# Side chains at a nanobody interface with a response regulatory domain

The target is a response regulatory domain-containing protein from Bacteroidota.

Target sequence: MNKKILVLEKNRDILELINIVLTDEGYHVDLLSSEKEIFEHIRNFQPDAILLDVISPTEEGTALCKTIKAAEDFSHIPVIVLSTHPKPEIVKEICADEVVAKPFDISFLLSTIAHQLISA

Starting nanobody, numbered sequentially along the chain: EVQLLESGGGEVQPGGSLRLSCAASGFTVSTSYMSWYRQAPGKQREWVSTIGRSGPTYYAESVKGRFTISRDNAKNTLYLQMSSLRAEDTAVYYCAKLRDYPGGGPLEDYFYWGQGTLVTVKP

In silico complex, binder last:
Amino acid sequence: MNKKILVLEKNRDILELINIVLTDEGYHVDLLSSEKEIFEHIRNFQPDAILLDVISPTEEGTALCKTIKAAEDFSHIPVIVLSTHPKPEIVKEICADEVVAKPFDISFLLSTIAHQLISA
Amino acid sequence: EVQLLESGGGEVQPGGSLRLSCAASGFTVSTSYMSWYRQAPGKQREWVSTIGRSGPTYYAESVKGRFTISRDNAKNTLYLQMSSLRAEDTAVYYCAKLRDYPGGGPLEDYFYWGQGTLVTVKP
Repeated sequence: MNKKILVLEKNRDILELINIVLTDEGYHVDLLSSEKEIFEHIRNFQPDAILLDVISPTEEGTALCKTIKAAEDFSHIPVIVLSTHPKPEIVKEICADEVVAKPFDISFLLSTIAHQLISA
Repeated sequence: EVQLLESGGGEVQPGGSLRLSCAASGFTVSTSYMSWYRQAPGKQREWVSTIGRSGPTYYAESVKGRFTISRDNAKNTLYLQMSSLRAEDTAVYYCAKLRDYPGGGPLEDYFYWGQGTLVTVKP
């Protein structure tokens, strides 16, 4: 449980909550409240997985996920999206390695992260 | 049904101490993420402390070294020991249990909340 998770969430209170939950489960966590500098954070932190928790169901909401998966240096890093999209399977087909629908079960989120880390 | 009942609030002089309690029913405190939040008059609710399911404790910077969160599993009760109290600690203190199935909305939708207990630190 010393895997590294990079988390993007624009709401700072929710970001801190996710930080506490993941840290309690034994992960090392890097936190971002905006997509600015995310690639610098990916390079410097070298996460084992990325959690994106502010992506809207629009095309703009999936653009970051697509960009990460298109980058040769980062395409191997699992991307898990927390999404309010009414058809979450579409987000998975577009870019994400897994999608967790919002509202979400905390145990399911944690098991999804763990499964992606094993598969990576 | 989840119920949270806070107690232990009151008036205290600066530098004083209080111990808040949160009696829980309808769920098990020791397997939940349990938090304390507070709300001062005219301000937004702010995070104070969380105890994780495995036992680690987390504190807002403003209370580190002065407040201690703990739980008693046999009594299914969460505690907040407050010491070195200051006027800025005056607030209604809320016990909060992280929902197993949190919403996607504002932070308030992520928790079950108690009704609160008032702590007043005299100027």

All structures and binding outcomes here are computed predictions, and none rests on an experiment.

## CDR3 beside target Ile14 and Leu17

The first candidate changes binder tyrosine 110 to phenylalanine, and the predicted complex is less stable. In the starting design, which remains the current lead, Tyr110 lies against target Ile14 and Leu17. Phenylalanine keeps the ring but lacks the hydroxyl, suggesting that this group matters. The variant cannot be placed reliably on the target, so its contacts are unknown.

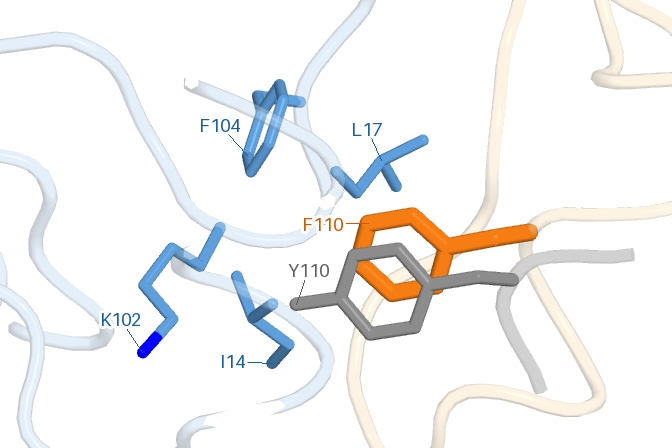
Tyrosine 110 (gray) to phenylalanine (orange), with target Ile14, Leu17, Lys102 and Phe104 (blue). Here and below, any dashes link polar atoms that lie close in one sampled model; some don't hold up in repeat predictions, and the text doesn't count them.

Changing the same tyrosine 110 to tryptophan reduces predicted affinity. Again the model settles on no dependable binding geometry. The larger ring may fit poorly beside target Ile14 and Leu17, and together these candidates suggest that aromatic character alone is not enough here.

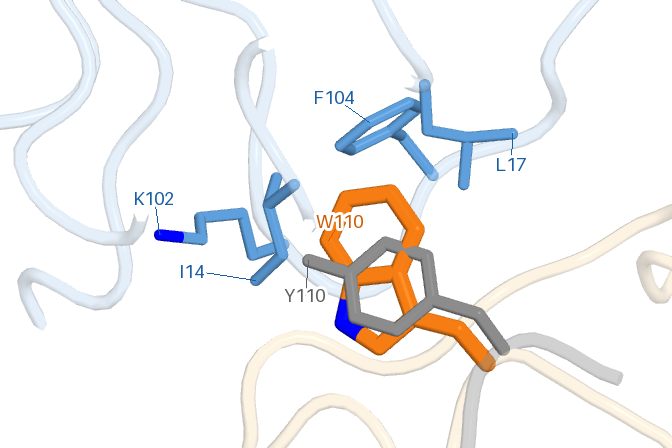
Tyrosine 110 to tryptophan, with target Ile14, Leu17, Lys102 and Phe104.

## The target helix around Asp24 and the loop around Phe104

With CDR2 tyrosine 58 changed to lysine, the modelled interaction keeps about the strength of the current lead. Tyr58 rests on target Ile20 and Thr23, whereas lysine keeps only Ile20. Binder Ser54 and Pro56 gain contacts with target Asp24, while binder Tyr33 loses its hydrogen bond to target Glu25 and framework Trp47 leaves target Ile20. These shifts may cancel out, and Tyr58 stays.

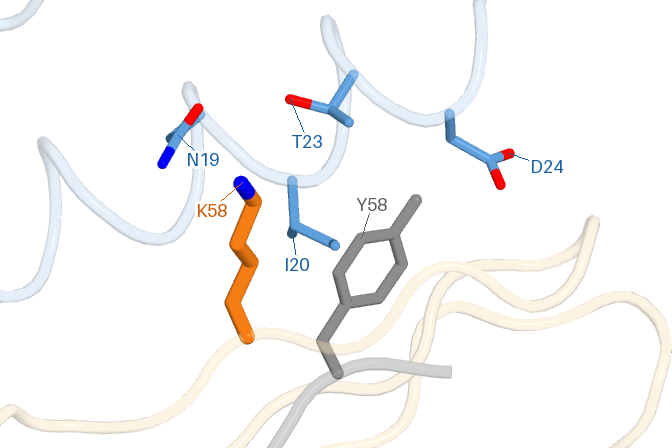
Tyrosine 58 to lysine, with target Asn19, Ile20, Thr23 and Asp24.

After a change of CDR3 proline 102 to leucine, the nanobody is predicted to outbind the current lead. Both residues form a backbone-to-backbone hydrogen bond with target Phe104 and nestle against target Phe104 and Ile106. The only contact change is the loss of the bond from binder Tyr33 to target Glu25, which does not explain the gain. Leucine may simply fit this hydrophobic patch better, and it is carried forward.

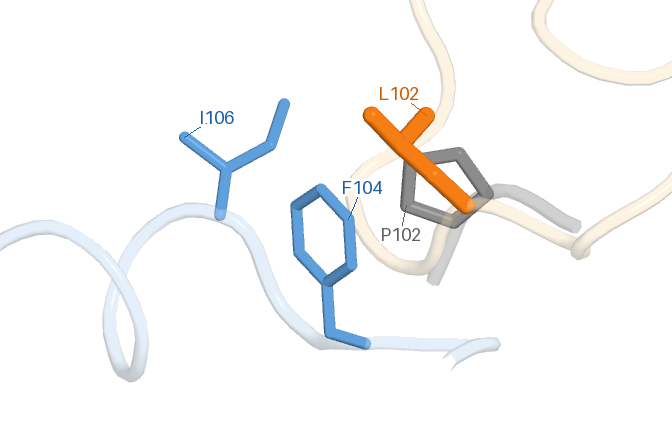
Proline 102 to leucine, with target Phe104 and Ile106.

The effect of changing CDR2 glycine 52 to arginine is a large drop in predicted target engagement. Gly52 only grazes target Asp24, and the arginine variant has no trustworthy bound structure. A nearby acid might seem to invite a positive charge, but there is probably too little room for so long a side chain.

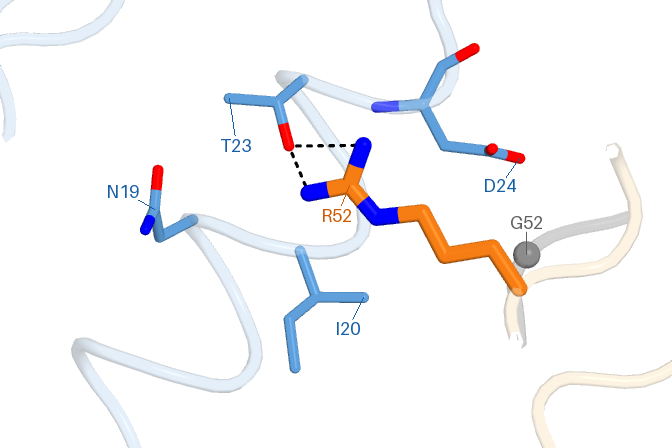
Glycine 52 to arginine, with target Asn19, Ile20, Thr23 and Asp24.

Following a change of CDR1 tyrosine 33 to glutamate, the computed complex is far less stable. Tyr33 covers target Val21 and Asp24 and hydrogen bonds to the latter. The variant's placement is uncertain, but a likely difficulty is that glutamate removes the ring and brings a negative charge toward target Asp24 and Glu25.

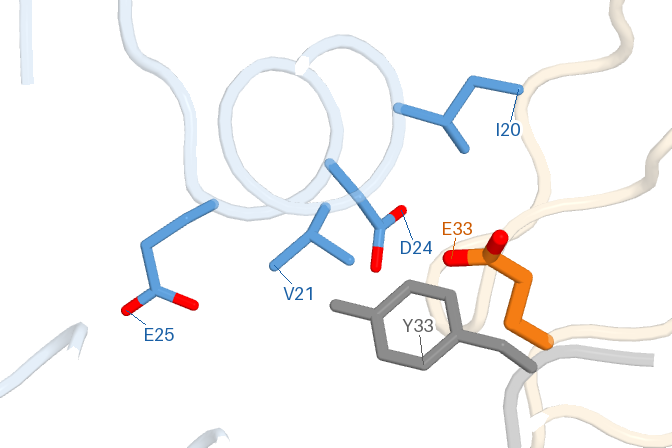
Tyrosine 33 to glutamate, with target Ile20, Val21, Asp24 and Glu25.

## Around target Lys102, Asp105 and Asp24

The substitution of CDR3 glycine 104 to serine enhances predicted affinity. Glycine makes only glancing contact with target Pro103, while serine hydrogen bonds to target Lys102, a natural partner for a small polar residue. Binder Ser54 also gains a bond to the backbone of target Asp24. These bonds apparently outweigh the costs: binder Tyr101 and Tyr110 lose their packing against target Asp105 and Leu17, respectively, and binder Asp100 comes close to the like charge of target Asp105. Ser104 joins Leu102 in the current lead.

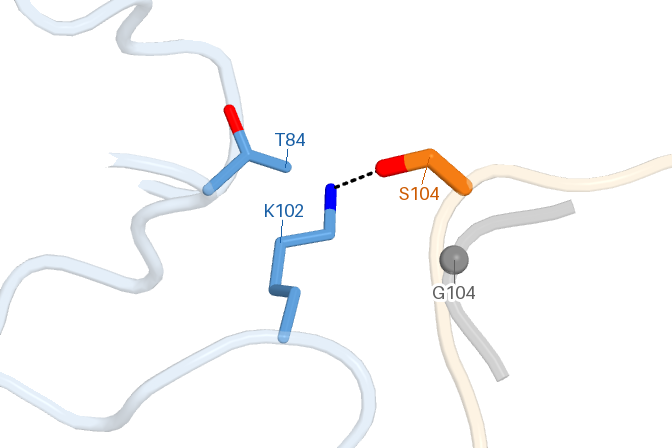
Glycine 104 to serine, with target Thr84 and Lys102.

When CDR3 aspartate 100 is changed to tyrosine, the modelled interaction loses a great deal of strength. Tyrosine removes the close approach of negative charges at target Asp105 and preserves the backbone hydrogen bond with target Ile106, so the contacts do not account for the loss. Aspartate may help shape CDR3, or the ring may be hard to accommodate. An apparent charge conflict is not sufficient reason to replace a residue.

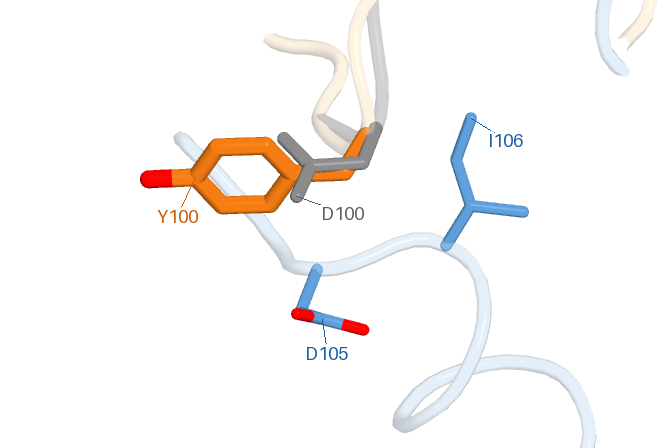
Aspartate 100 to tyrosine, with target Asp105 and Ile106.

With CDR2 serine 54 changed to aspartate, the binder is expected to underperform the current lead. Ser54 uses its backbone and hydroxyl to hydrogen bond with target Asp24. Aspartate gives up those bonds and sets one carboxylate beside another, a plausible source of the loss.

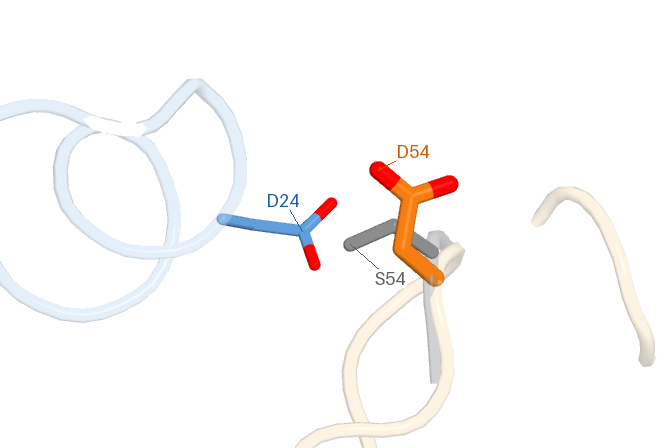
Serine 54 to aspartate, with target Asp24.

Changing CDR2 proline 56 to leucine improves predicted target engagement. Proline brushes target Asp24, and leucine brushes both Thr23 and Asp24, while binder Ser54 loses its bond to the backbone of target Asp24. Such light contacts leave the gain unexplained, although replacing proline could let the loop settle more comfortably. Leu56 is carried forward with Leu102 and Ser104.

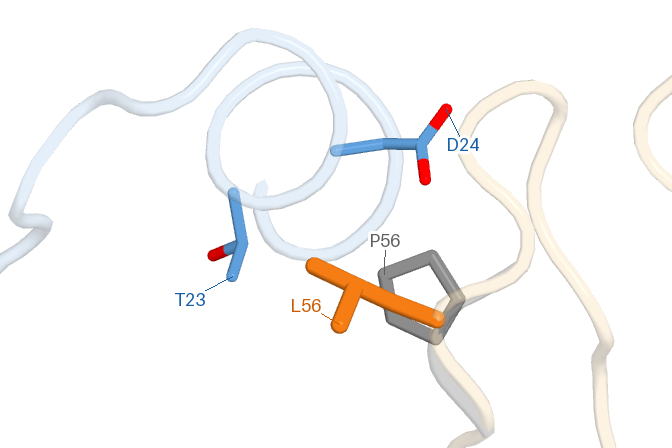
Proline 56 to leucine, with target Thr23 and Asp24.

## CDR3 between target Leu17 and Pro103

Following a change of binder leucine 107 to isoleucine, the predicted complex is about equally stable. Both isomers sit against target Asp13 and Leu17, so this surface seems indifferent to where the side chain branches. The current lead keeps Leu107.

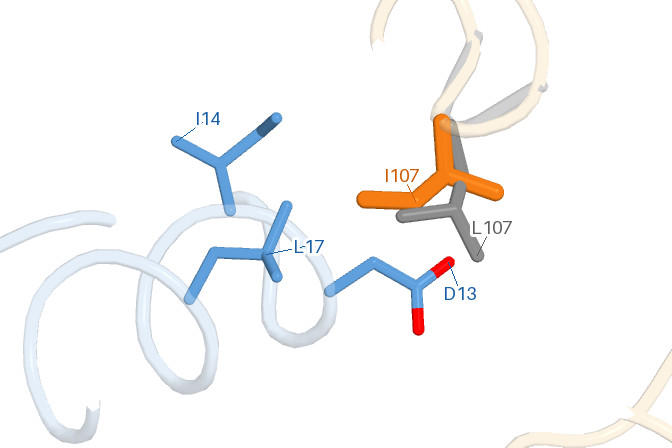
Leucine 107 to isoleucine, with target Asp13, Ile14 and Leu17.

The substitution of binder glycine 103 to aspartate reduces computed affinity. Glycine skims target Ile14, Lys102 and Pro103, while aspartate presses more firmly on Pro103. Other contacts appear too, including a salt bridge from binder Arg53 to target Glu25. However, binder Leu102 and Leu107, which both meet target Leu17 in the current lead, now lose it. That hydrophobic packing may be worth more than the additions.

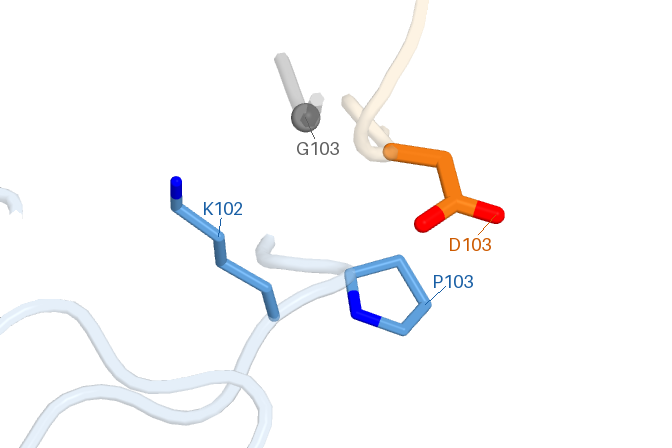
Glycine 103 to aspartate, with target Lys102 and Pro103.

With binder glycine 103 changed to alanine, the modelled interaction is much weaker than that of the current lead. Alanine hardly reaches target Pro103. Both binder leucines again leave target Leu17, and binder Ser104 loses its bond to target Lys102. New polar contacts with target Glu25 evidently do not compensate. Even a methyl group seems enough to disturb this loop.

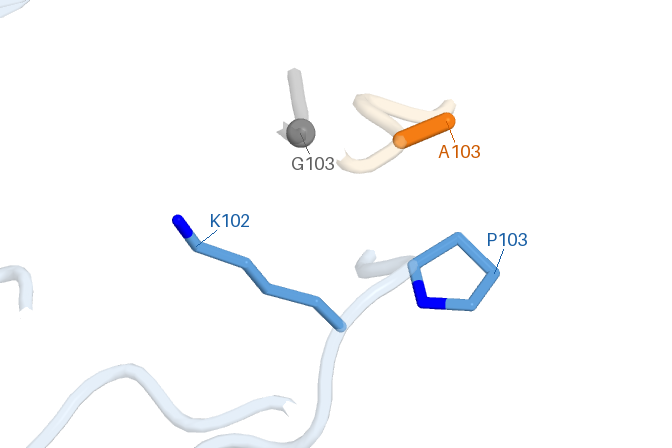
Glycine 103 to alanine, with target Lys102 and Pro103.

After a change of binder glycine 103 to tyrosine, the nanobody is predicted to underperform the current lead. The ring lies against target Pro103, and binder Tyr101 gains contact with target Phe104, but the same contacts with target Leu17 and Lys102 disappear as with alanine. The penalty is smaller than alanine's, so side-chain size alone cannot explain this position.

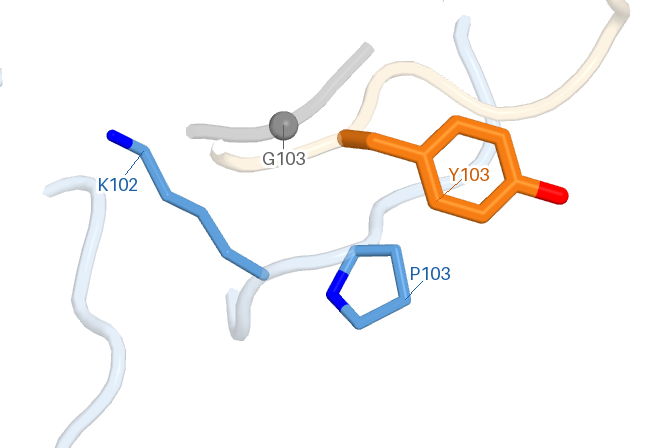
Glycine 103 to tyrosine, with target Lys102 and Pro103.

## The three CDRs across the target helix and loop

Changing CDR1 tyrosine 33 to valine leaves predicted target engagement comparable to that of the current lead. Valine contacts target Ile20 in place of Val21 and Asp24. Binder Arg53 and Ser54 close in on target Asp24, Arg53 forms a salt bridge with target Glu25, and binder Tyr58 leaves target Thr23. The ring thus appears replaceable, which points to charge or polarity as glutamate's problem at this position. Tyr33 is retained.

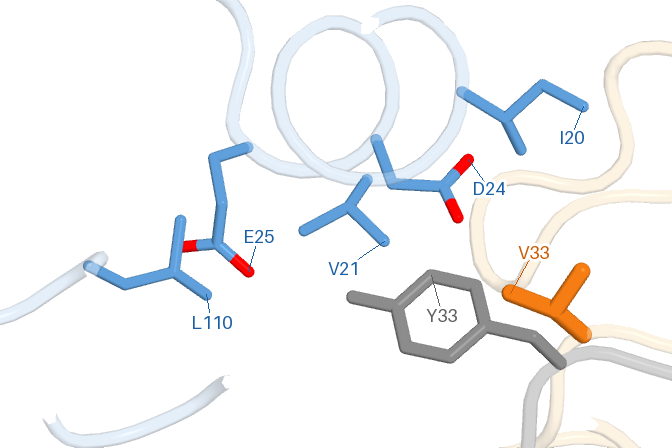
Tyrosine 33 to valine, with target Ile20, Val21, Asp24, Glu25 and Leu110.

Following a change of CDR3 glycine 103 to glutamate, the computed complex is far less stable. Glutamate has only faint contact with target Pro103. Binder Leu102 loses target Leu17 and binder Ser104 loses target Lys102, although binder Tyr110 regains Leu17. Every replacement tried for Gly103 separates binder Leu102 from target Leu17, suggesting that glycine permits a loop shape that supports this packing.

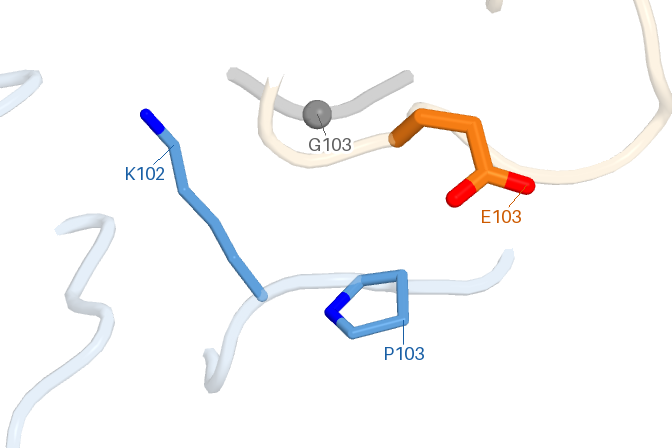
Glycine 103 to glutamate, with target Lys102 and Pro103.

When CDR3 tyrosine 101 is changed to valine, the modelled interaction loses strength against the current lead. Tyrosine lightly touches target Phe104, Asp105 and Ile106, whereas valine fits more closely against target Pro103 and Phe104. The contacts do not explain the decline, though a beta-branched residue may suit the local backbone less well.

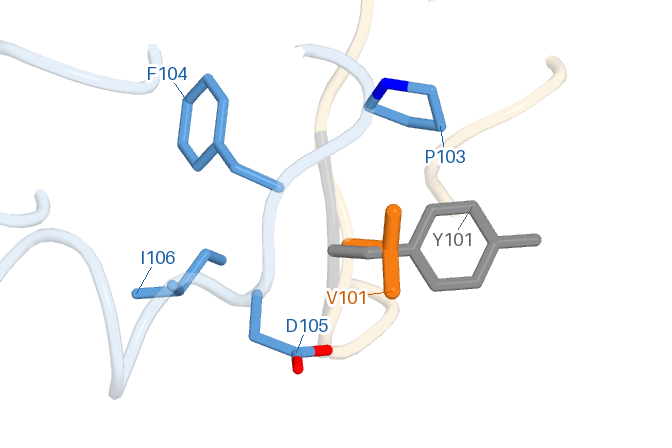
Tyrosine 101 to valine, with target Pro103, Phe104, Asp105 and Ile106.

With CDR2 glycine 55 changed to alanine, the binder is expected to roughly match the current lead. Glycine just reaches target Asp24, and alanine makes no consistent contact with the target. The methyl group seems to be tolerated without contributing, and Gly55 stays.

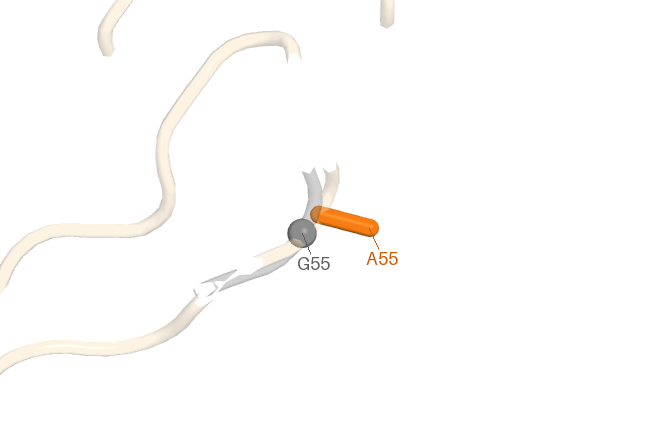
Glycine 55 to alanine, with no target residue close enough to be drawn.

## The interface as a whole

The best design combines proline 56 to leucine, proline 102 to leucine and glycine 104 to serine. It is predicted to bind far better than the starting nanobody, and its interface is modelled with confidence.

Final sequence: EVQLLESGGGEVQPGGSLRLSCAASGFTVSTSYMSWYRQAPGKQREWVSTIGRSGLTYYAESVKGRFTISRDNAKNTLYLQMSSLRAEDTAVYYCAKLRDYLGSGPLEDYFYWGQGTLVTVKP

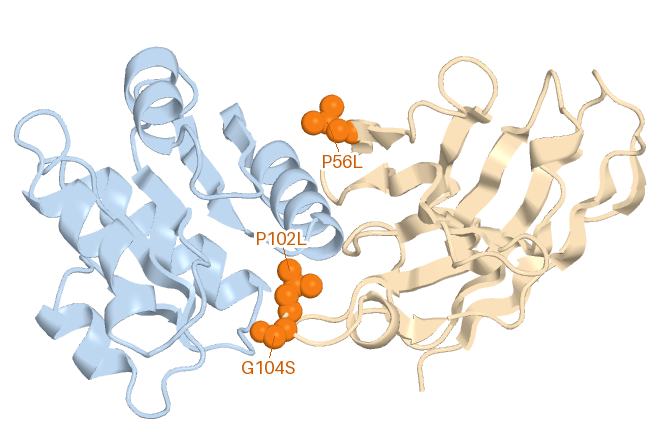
The final complex, with the target in pale blue, the binder in pale orange and the substituted side chains Leu56, Leu102 and Ser104 as orange spheres.

The predictions favor a binder that covers target Leu17 and its neighbors with hydrophobic side chains. Binder Leu98, Leu102, Leu107 and Phe111 all converge there, and Leu102 also reaches target Phe104 and Ile106. Leucine is preferred to proline at binder position 102, while either leucine or isoleucine serves at 107. At binder position 110, beside target Ile14, tyrosine is preferred to both phenylalanine and tryptophan.

Hydrogen bonds border this patch. The backbones of binder Asp100 and Leu102 pair with those of target Ile106 and Phe104, and serines at binder positions 54 and 104 suit target Asp24 and Lys102, respectively. Along the helix, binder Tyr33, Thr50 and Tyr58 cover the surface from target Ile20 to Asp24. This region allows some variety, accepting valine at binder position 33 or lysine at 58, both of which still offer nonpolar surface. Nearby, leucine is favored over proline at binder position 56 despite making little contact.

The predictions disfavor acidic residues at binder positions 33 and 54, which face target Asp24, as well as arginine in place of binder Gly52 and every replacement tried for binder Gly103. They also favor keeping binder Asp100 over tyrosine and Tyr101 over valine. Several of these residues have little side-chain contact with the target, and their value may lie in shaping the loops that carry the interface.